The target is a glutamine amidotransferase domain-containing protein from Alphaproteobacteria.

Target sequence: MTRILAIHPGTAYHCETLEAPRYARLFDALVRPEDLGDIDLSRFDIVLAPCRTPASRLAPHRARLADYLDCGGAVVAMGETDQHLWLPSIRFTNVPTNWWWWLEPGASLGLSIADPEHPLFARIGANDIAWHLHGVFSPPDGARSLIDDAEGRSVLYLDEATTKGRMLVTSLDPFYHHGSHFMPAATRFLDGFLPWLKEEF

Starting minibinder sequence: GSIPLAELLRQVGRLLARAERMFREGYDFSDWEDLFHQLGYYYKEARANPEVSEETKRILRRTLKEIEAKLNELQAQ

Co-folded model of the target and the binder:
């Protein structure tokens, strides 16, 4: 069974999501960013940084995470973590946020599933990725975008090309929105995404 | 109809008062985003409730637009 270390930044919404009975059983360790240096990362198949972990608390671990990736490890980097500051080969662009997409009739984010045959999308659908975001990525050569914005820029991509390991990189922040209890799509996303990580990634 | 009117109006009142305080004081991006989401939820509930006055719905929408302007200002930094 896949061993997952989840970084736990300690805010109320992180507690509400990472420690919820429905999700906590999927994580083999919950570790504060400041304690990550004391952990043998080779014990884990996946290191997950949940949404809104401050990049300043992740950046001290950049070299260890690069080494972990170079040894075949996998990193799942959720949104609002400024991934370009703590992971290799990340190109991130801030975009204006569509704050009203869920509040006005007929409004849309314009997000699309770029690769509908990917196994992830047997677990989540187009209605489970619909909430606002604050930035997009230009994936490196060889990476595979799975969710795009209306301009064809990547919202979620899988990079199995730039290291010996794997990076799943997204601007989506479902851990924040589930823990804040306001976006049901975020809960549906986590209900498909986290078991998929555990069982099939 | 999922929220009793009295509870809906109580939450609206609390969040509007919180918005007024936050506009007077300095708060970070995450605090403003949290407020937008919470007030947005109750705006959506209020819009769906025929017992909520049009004035209340208008105040909520205006306040959300003011919070949006603050969020966009902070994001540009």
């Amino acid at each position: 069974m896949t061993r997952i270390l989840a970084i736990h930044p300690g805010t109320a919404y992180h507690c509400e999501t990472l420690e919820a009975p429905r999700y906590a059983r999927l994580f083999d360790a919950l570790v504060r960013p400041e304690d990550l240096g004391d952990i043998d990362l080779s014990r884990f198949d996946i290191v997950l940084a949940p949404c809104r972990t401050p990049a300043s608390r992740l950046a001290p671990h950049r070299a260890r995470l690069a080494d972990y990736l170079d040894c075949g490890g996998a990193v799942v980097a959720m949104g609002e973590t400024d991934q370009h500051l703590w992971l290799p080969s990340i190109r991130f662009t801030n975009v204006p946020t569509n704050w009203w997409w869920w509040l006005e009739p007929g409004a849309s984010l314009g997000l699309s599933i770029a690769d509908p045959e990917h196994p992830l999308f047997a677990r989540i659908g187009a209605n489970d990725i619909a909430w606002h975001l604050h930035g997009v990525f230009s994936p490196p050569d060889g990476a595979r975008s799975l969710i795009d914005d209306a301009e064809g820029r990547s919202v979620l991509y899988l990079d199995e090309a730039t290291t010996k390991g794997r990076m799943l990189v997204t601007s989506l922040d479902p851990f924040y929105h589930h823990g804040s209890h306001f976006m049901p799509a975020a809960t549906r996303f986590l209900d498909g995404f986290l078991p998929w990580l555990k069982e099939e990634f | 109809g999922s929220i009793p009117l009295a509870e809906l109006l109580r939450q609206v009142g609390r969040l509007l008062a919180r918005a007024e305080r936050m506009f007077r004081e300095g708060y970070d991006f995450s605090d403003w985003e949290d407020l937008f989401h919470q007030l947005g939820y109750y705006y959506k509930e209020a819009r769906a409730n025929p017992e909520v006055s049009e004035e209340t719905k208008r105040i909520l929408r205006r306040t959300l637009k003011e919070i949006e302007a603050k969020l966009n200002e902070l994001q540009a930094q």

Every structure and every effect on binding described here comes from a computer model's assessment of the interface, and none is measured.

## Step 1: H37K

Binder H37, on helix 2, lies against target H132 and hydrogen-bonds to it. On a budget that covers only variants with improved binding, does H37K qualify?

Prediction: It doesn't; modelled binding goes down, and the starting design remains the parent sequence. The variant has no reliable placement on the target. A flexible, positive lysine may be a poor partner for H132.

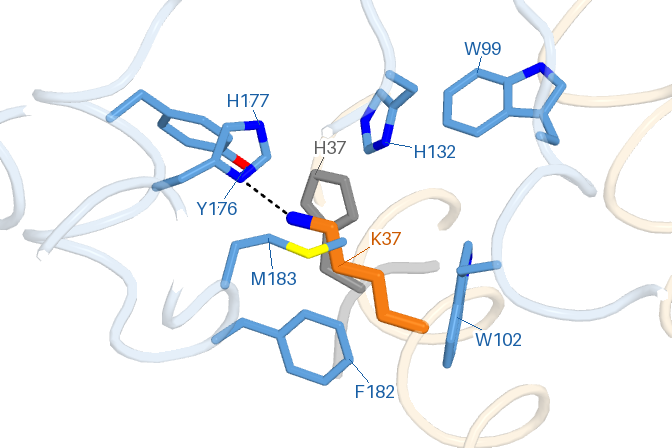
H37K, with the old side chain in gray, the new one in orange, and target residues including H132, H177 and F182 in blue. The close-ups each come from a single predicted structure, whose polar contacts are dashed; the discussion ignores those that don't recur across predictions.

## Step 2: F23Q

Binder F23 sits on helix 1 and makes no lasting contact with the target. Is binding tighter or looser after F23Q?

Prediction: Tighter, as modelled, and F23Q joins the parent sequence. Glutamine doesn't engage the target either, so the contacts leave the gain unexplained.

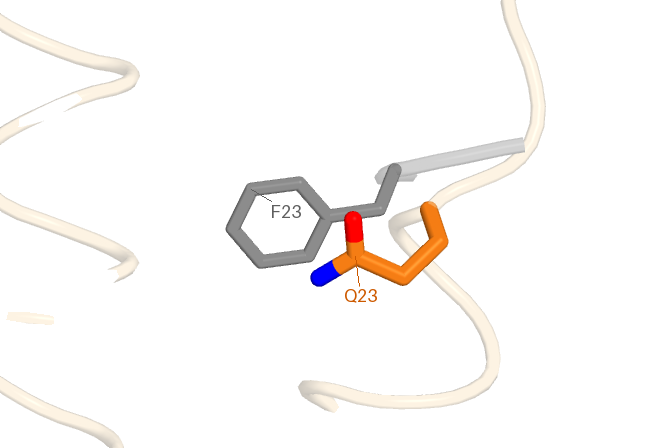
F23Q, with no target residue near enough to show.

## Step 3: H37R

In the new parent sequence, binder H37 hydrogen-bonds to target H132 and touches both it and F182. Does H37R help or hurt?

Prediction: It hurts predicted binding badly, and no dependable bound arrangement emerges. Together with lysine, arginine suggests that long, positive side chains fit poorly here.

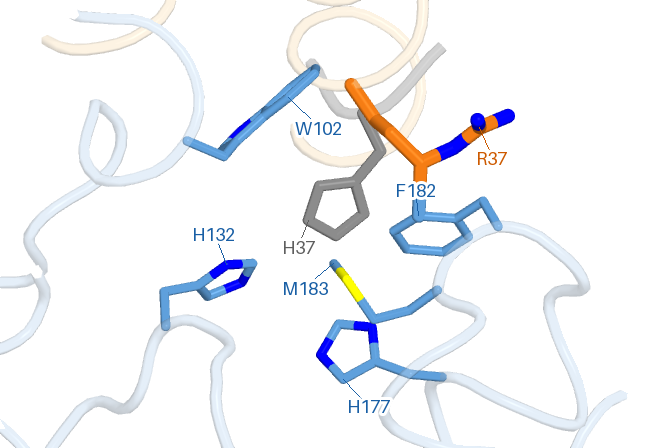
H37R near target W102, H132, H177, F182 and M183.

## Step 4: E68W

Binder E68, on helix 3, rests against target W99 and W100 and hydrogen-bonds to W100. Relative to the parent sequence, is the E68W variant a tighter or a looser binder?

Prediction: Far looser in the model, with its position on the target uncertain. Tryptophan cannot accept a hydrogen bond as glutamate does, and its bulk may crowd the target's rings.

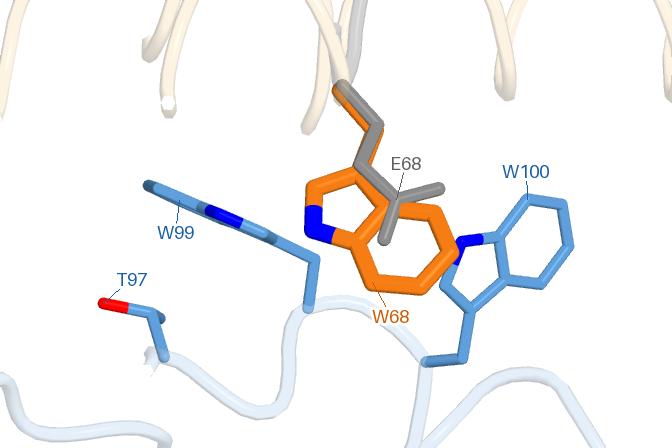
E68W overlaid on the parent's pose, beside target T97, W99 and W100.

## Step 5: Q38N

Binder Q38, on helix 2, only grazes target F182. Would the Q38N variant outcompete the parent sequence for the target?

Prediction: Yes, it is predicted to, and Q38N is carried forward. N38 has no persistent target contact. Elsewhere, binder S30 gains a hydrogen bond to target R52, binder Q75 gains one to the backbone of target V95, and binder F36 meets target W100. Binder K44 eases away from target W102 and L103. The shorter amide may act indirectly, letting the binder settle differently.

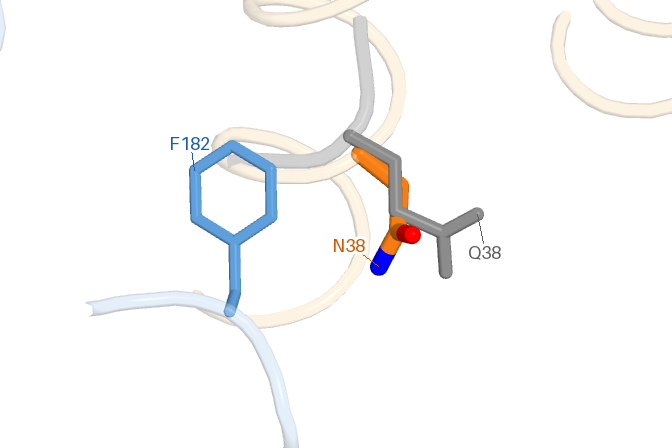
Q38N beside target F182.

## Step 6: S30D

Binder S30, on helix 2, hydrogen-bonds to target R52 and lies against target Y176, to which its backbone also bonds. Is S30D expected to enhance or reduce affinity?

Prediction: It is expected to do neither, so serine stays. D30 forms a salt bridge with target R52 and a hydrogen bond to target Y13, but leaves Y176. Binder K44 gains contacts with target W102 and L103, while binder F29, F36 and E68 lose some packing. Gains and losses plausibly cancel.

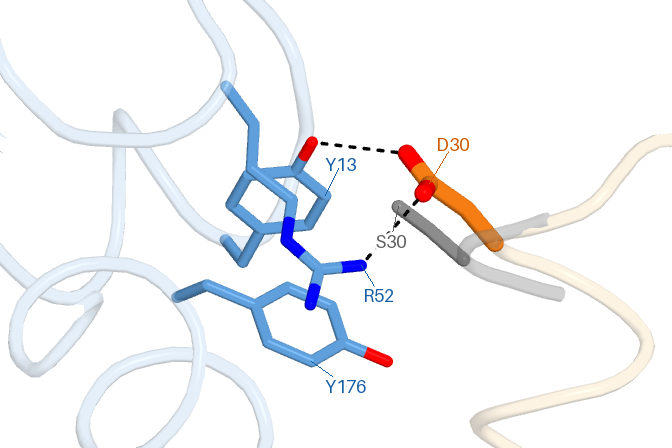
S30D among target Y13, R52 and Y176.

## Step 7: K44L

Binder K44, on helix 2, brushes lightly against target W102 and L103. If only improved binders are worth making, does K44L qualify?

Prediction: It doesn't; computed binding drops sharply, and the complex is no longer well defined. Lysine's faint contacts don't account for so large a loss, though branched leucine may fit less easily than a flexible chain with a water-friendly tip.

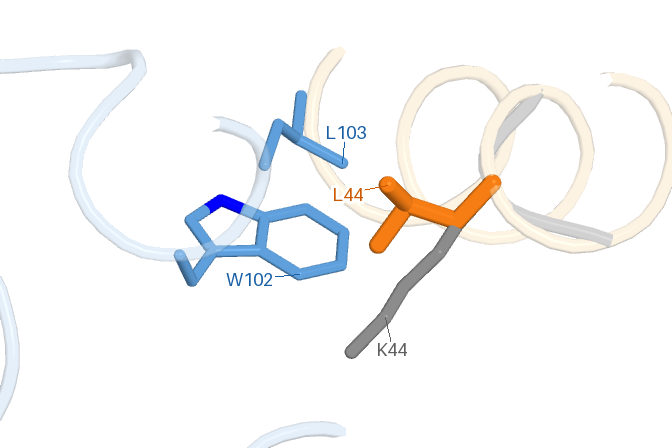
K44L superimposed on the parent's pose, with target W102 and L103.

## Step 8: E33D

Binder E33, on helix 2, forms a salt bridge with target R52, hydrogen-bonds to target H132 and presses against target W99 and Y176. The like charge of target D173 is close by. Tighter or looser binding after E33D?

Prediction: Much looser, by the calculation, with no trustworthy bound structure. Aspartate keeps the charge but is one carbon shorter, which suggests that reach matters here.

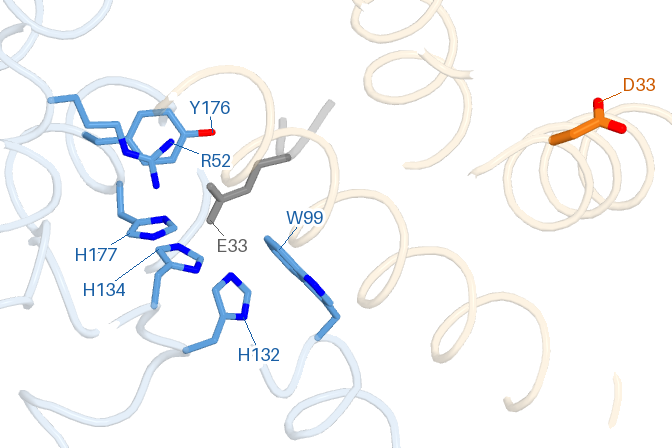
E33D overlaid on the parent's pose, near target R52, W99, H132 and Y176.

## Step 9: K65W

Binder K65, on helix 3, lies against target W100. Does K65W help or hurt?

Prediction: It is predicted to hurt greatly, and the binder cannot be placed with confidence. Lysine's slender hydrocarbon stretch can line an aromatic ring, whereas a rigid tryptophan may not fit the same space.

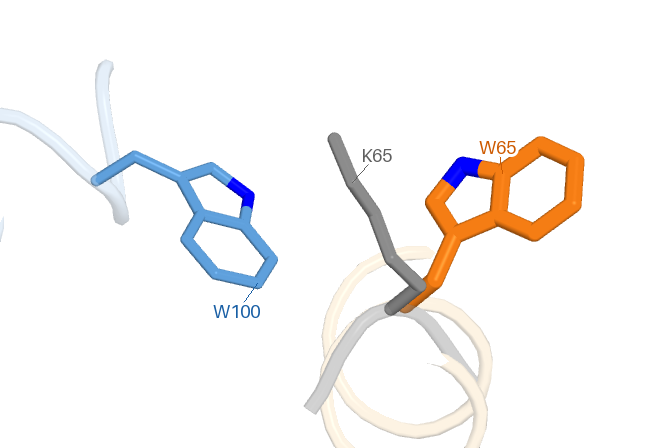
K65W next to target W100.

## Step 10: S30I

Binder S30 still hydrogen-bonds to target R52 and holds target Y176 through packing and a backbone hydrogen bond. Compared with the parent sequence, does the S30I variant bind more tightly or more loosely?

Prediction: More loosely in the model. Isoleucine touches target Y13 and Y176 but makes neither hydrogen bond. Binder E33 loses its bond to target H132, and binder F29 and F36 lose packing, although binder K44 gains contacts. Nonpolar contact seems a poor substitute for the polar link to R52.

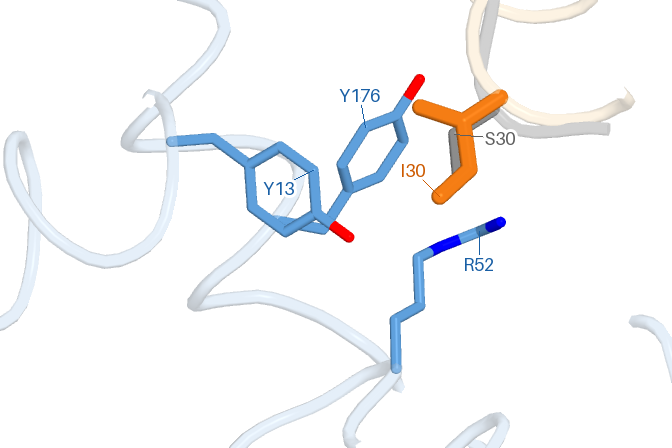
S30I with target Y13, R52 and Y176.

## Step 11: E33I

Binder E33 pairs with target R52, bonds to target H132 and touches target W99 and Y176, all near the negative target D173. Would the E33I variant outcompete the parent sequence?

Prediction: No, it is expected to lose by a wide margin, and its binding mode is unresolved. Any relief from repulsion by D173 is probably outweighed by the missing polar contacts. With E33D, this points to a need for both charge and length.

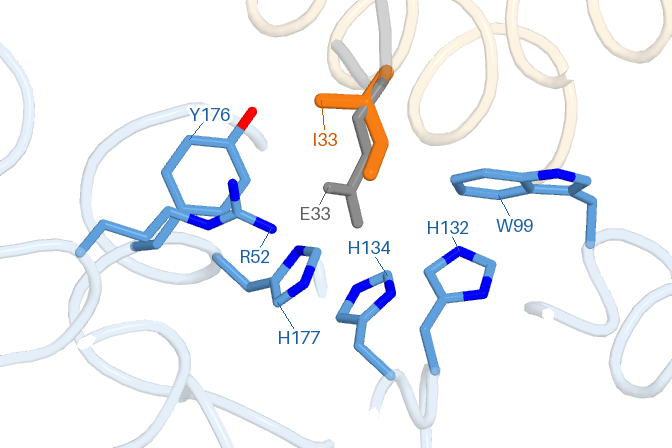
E33I amid target R52, W99, H132 and Y176.

## Step 12: H37E

Binder H37 hydrogen-bonds to target H132 and nestles against target H132, F182 and M183. Is H37E expected to be affinity-enhancing or affinity-reducing?

Prediction: It is expected to be reducing. Glutamate keeps the same contacts. Binder Y41 and K44 gain packing with target H181 and L103 respectively, while binder F29 parts from target R52. These shifts don't clearly explain the loss, though glutamate may be too long and flexible for the site.

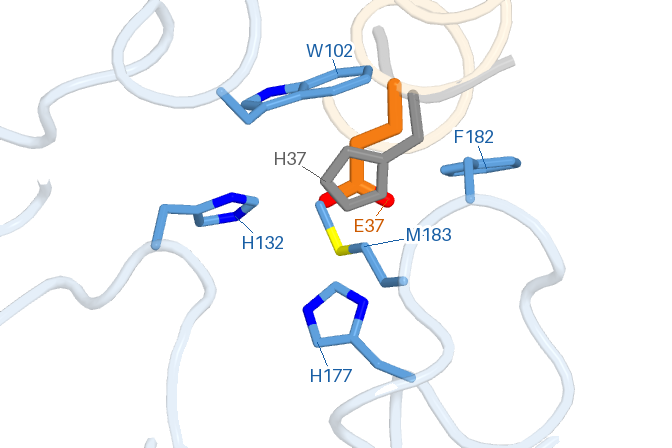
H37E near target H132, F182 and M183.

## Step 13: Q75S

Binder Q75, on helix 3, hydrogen-bonds to target T97 and to the backbone of target V95 and H134. With funds only for variants that improve binding, does Q75S make the cut?

Prediction: It doesn't; predicted binding falls steeply. Serine holds no stable contact with the target, probably because it is too short to span the gap. Binder F29 and F36 also lose packing, while binder K44 gains some.

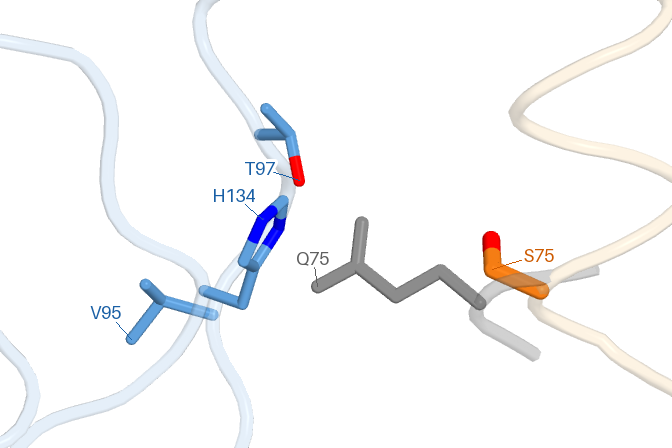
Q75S beside target V95, T97 and H134.

## Step 14: L71W

Binder L71, on helix 3, leans on target W99. Is binding tighter or looser after L71W?

Prediction: Far looser, as computed, and no convincing complex forms in the model. Several binder side chains already surround target W99, so there is probably room for leucine but not for a large double ring.

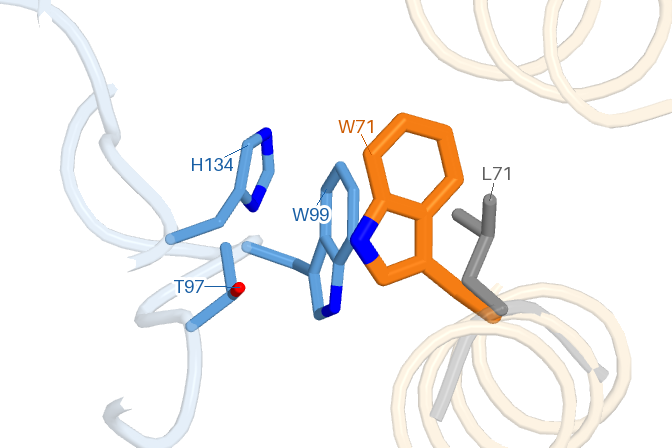
L71W placed on the parent's pose, with target T97, W99 and H134.

## Step 15: P4S

Binder P4 lies in a loop near the start of the chain and has no regular contact with the target. Does P4S help or hurt?

Prediction: Neither; modelled binding is about the same, and proline stays. Serine also makes no lasting contact, consistent with a position that contributes little to the interface.

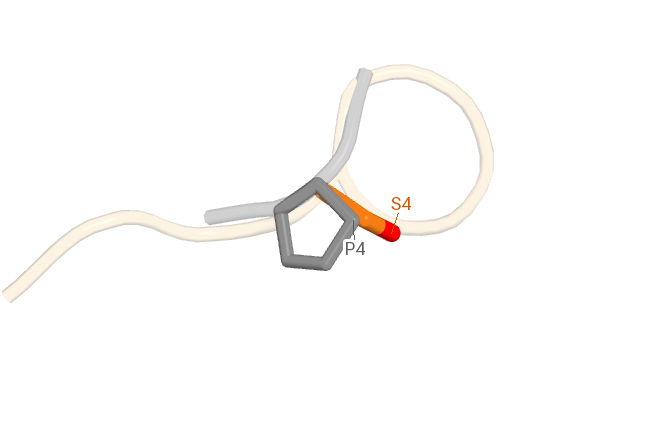
P4S, with no target residue close enough to appear.

## Step 16: R47M

Binder R47, on helix 2, hydrogen-bonds to the backbone of target L103. Relative to the parent sequence, is the R47M variant a tighter or a looser binder?

Prediction: It is computed to be much looser. Methionine doesn't engage the target, and binder F36 and E68 lose their packing against target W100, although binder K44 gains some with target W102 and L103. Arginine's hydrogen bond may anchor this end of the helix.

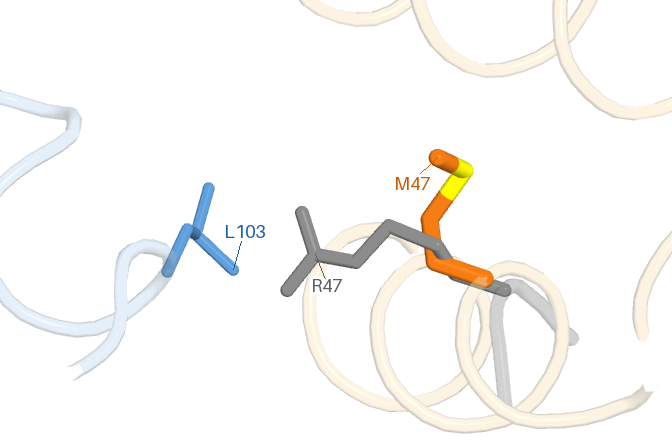
R47M next to target L103.

## Step 17: H37D

Binder H37 still bonds to target H132 and touches target H132, F182 and M183. Would the H37D variant outcompete the parent sequence for the target?

Prediction: Yes, the model suggests it would, and H37D enters the parent sequence. Aspartate keeps the hydrogen bond to target H132 and the contact with F182. Binder E33 now rests against H132 and hydrogen-bonds to target H177 instead, and binder N38 reaches target F182. Since glutamate, lysine and arginine all fare worse than histidine, the site seems to prefer a compact hydrogen-bonding group, and negative charge alone is not enough.

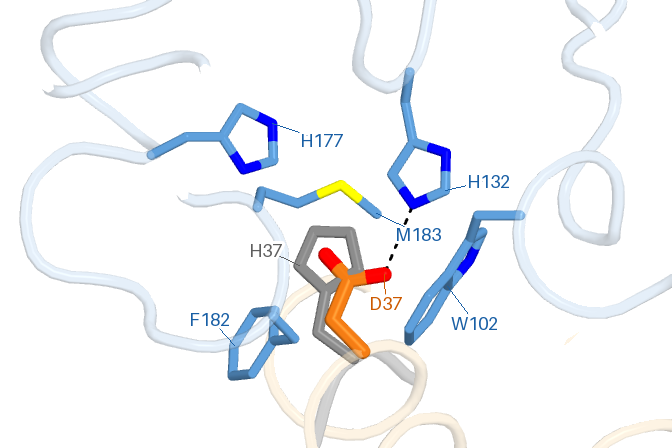
H37D among target H132, H177, F182 and M183.

## Step 18: S30D

With D37 in the parent sequence, binder S30 keeps its hydrogen bond to target R52 and its packing and backbone bond with target Y176. Is S30D expected to enhance or reduce affinity in this setting?

Prediction: It is expected to reduce it greatly, leaving no reliable bound position, so serine stays. The same change is neutral in step 6, and the two parent sequences differ only by H37D. Another acid alongside binder E33, D34 and D37 may concentrate too much negative charge on one face of helix 2.

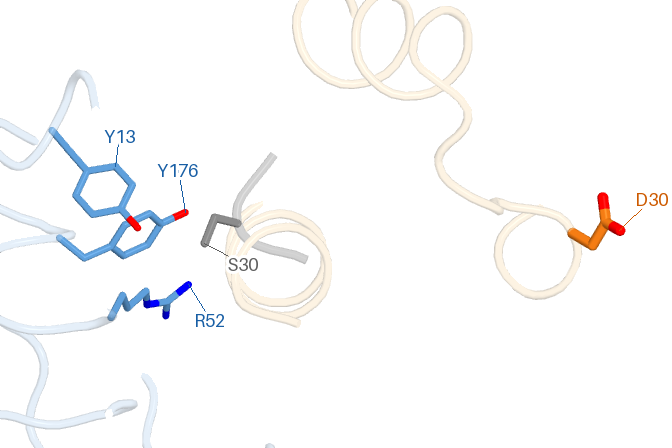
S30D overlaid on the parent's pose, near target Y13, R52 and Y176.

## The resulting design

The best design comes from step 17 and carries F23Q, Q38N and H37D. Its predicted binding is far better than that of the start, and its interface is modelled with confidence.

Final sequence: GSIPLAELLRQVGRLLARAERMQREGYDFSDWEDLFDNLGYYYKEARANPEVSEETKRILRRTLKEIEAKLNELQAQ

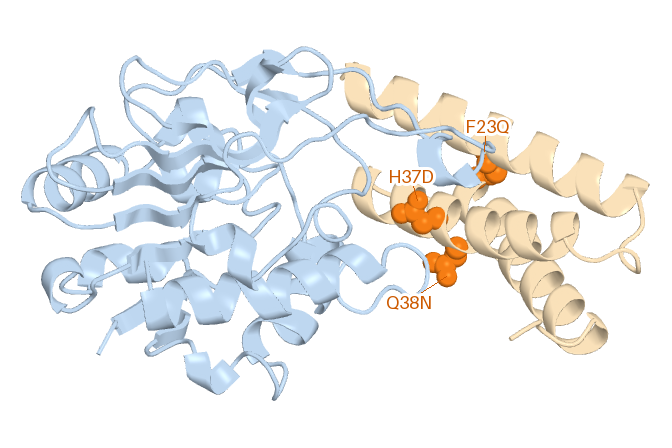
The whole final complex, with the target in pale blue, the binder in pale orange, and the side chains changed by F23Q, Q38N and H37D as orange spheres.

## What this target wants

The predictions favor a binder whose helices 2 and 3 enclose target W99 and W100 and fasten on with polar side chains of well-matched length. On helix 2, they favor glutamate at 33 to reach target R52, a short aspartate at 37 to bond with target H132, a small, neutral serine at 30, and arginine at 47 for the backbone of target L103. Lysine at 44, beside target W102 and L103, is preferred to leucine.

On helix 3, they favor keeping binder K65, E68 and L71 against the target's tryptophans, and the long amide of binder Q75 within reach of target T97. Binder Q23 and N38 are also favored, apparently for indirect reasons.

The predictions argue against tryptophan at binder positions 65, 68 or 71, long charged side chains at 37, shorter ones at 33 or 75, and nonpolar replacements at 30, 33, 44 or 47. They also disfavor combining D30 with D37: a change tolerated in one parent sequence can be costly in another.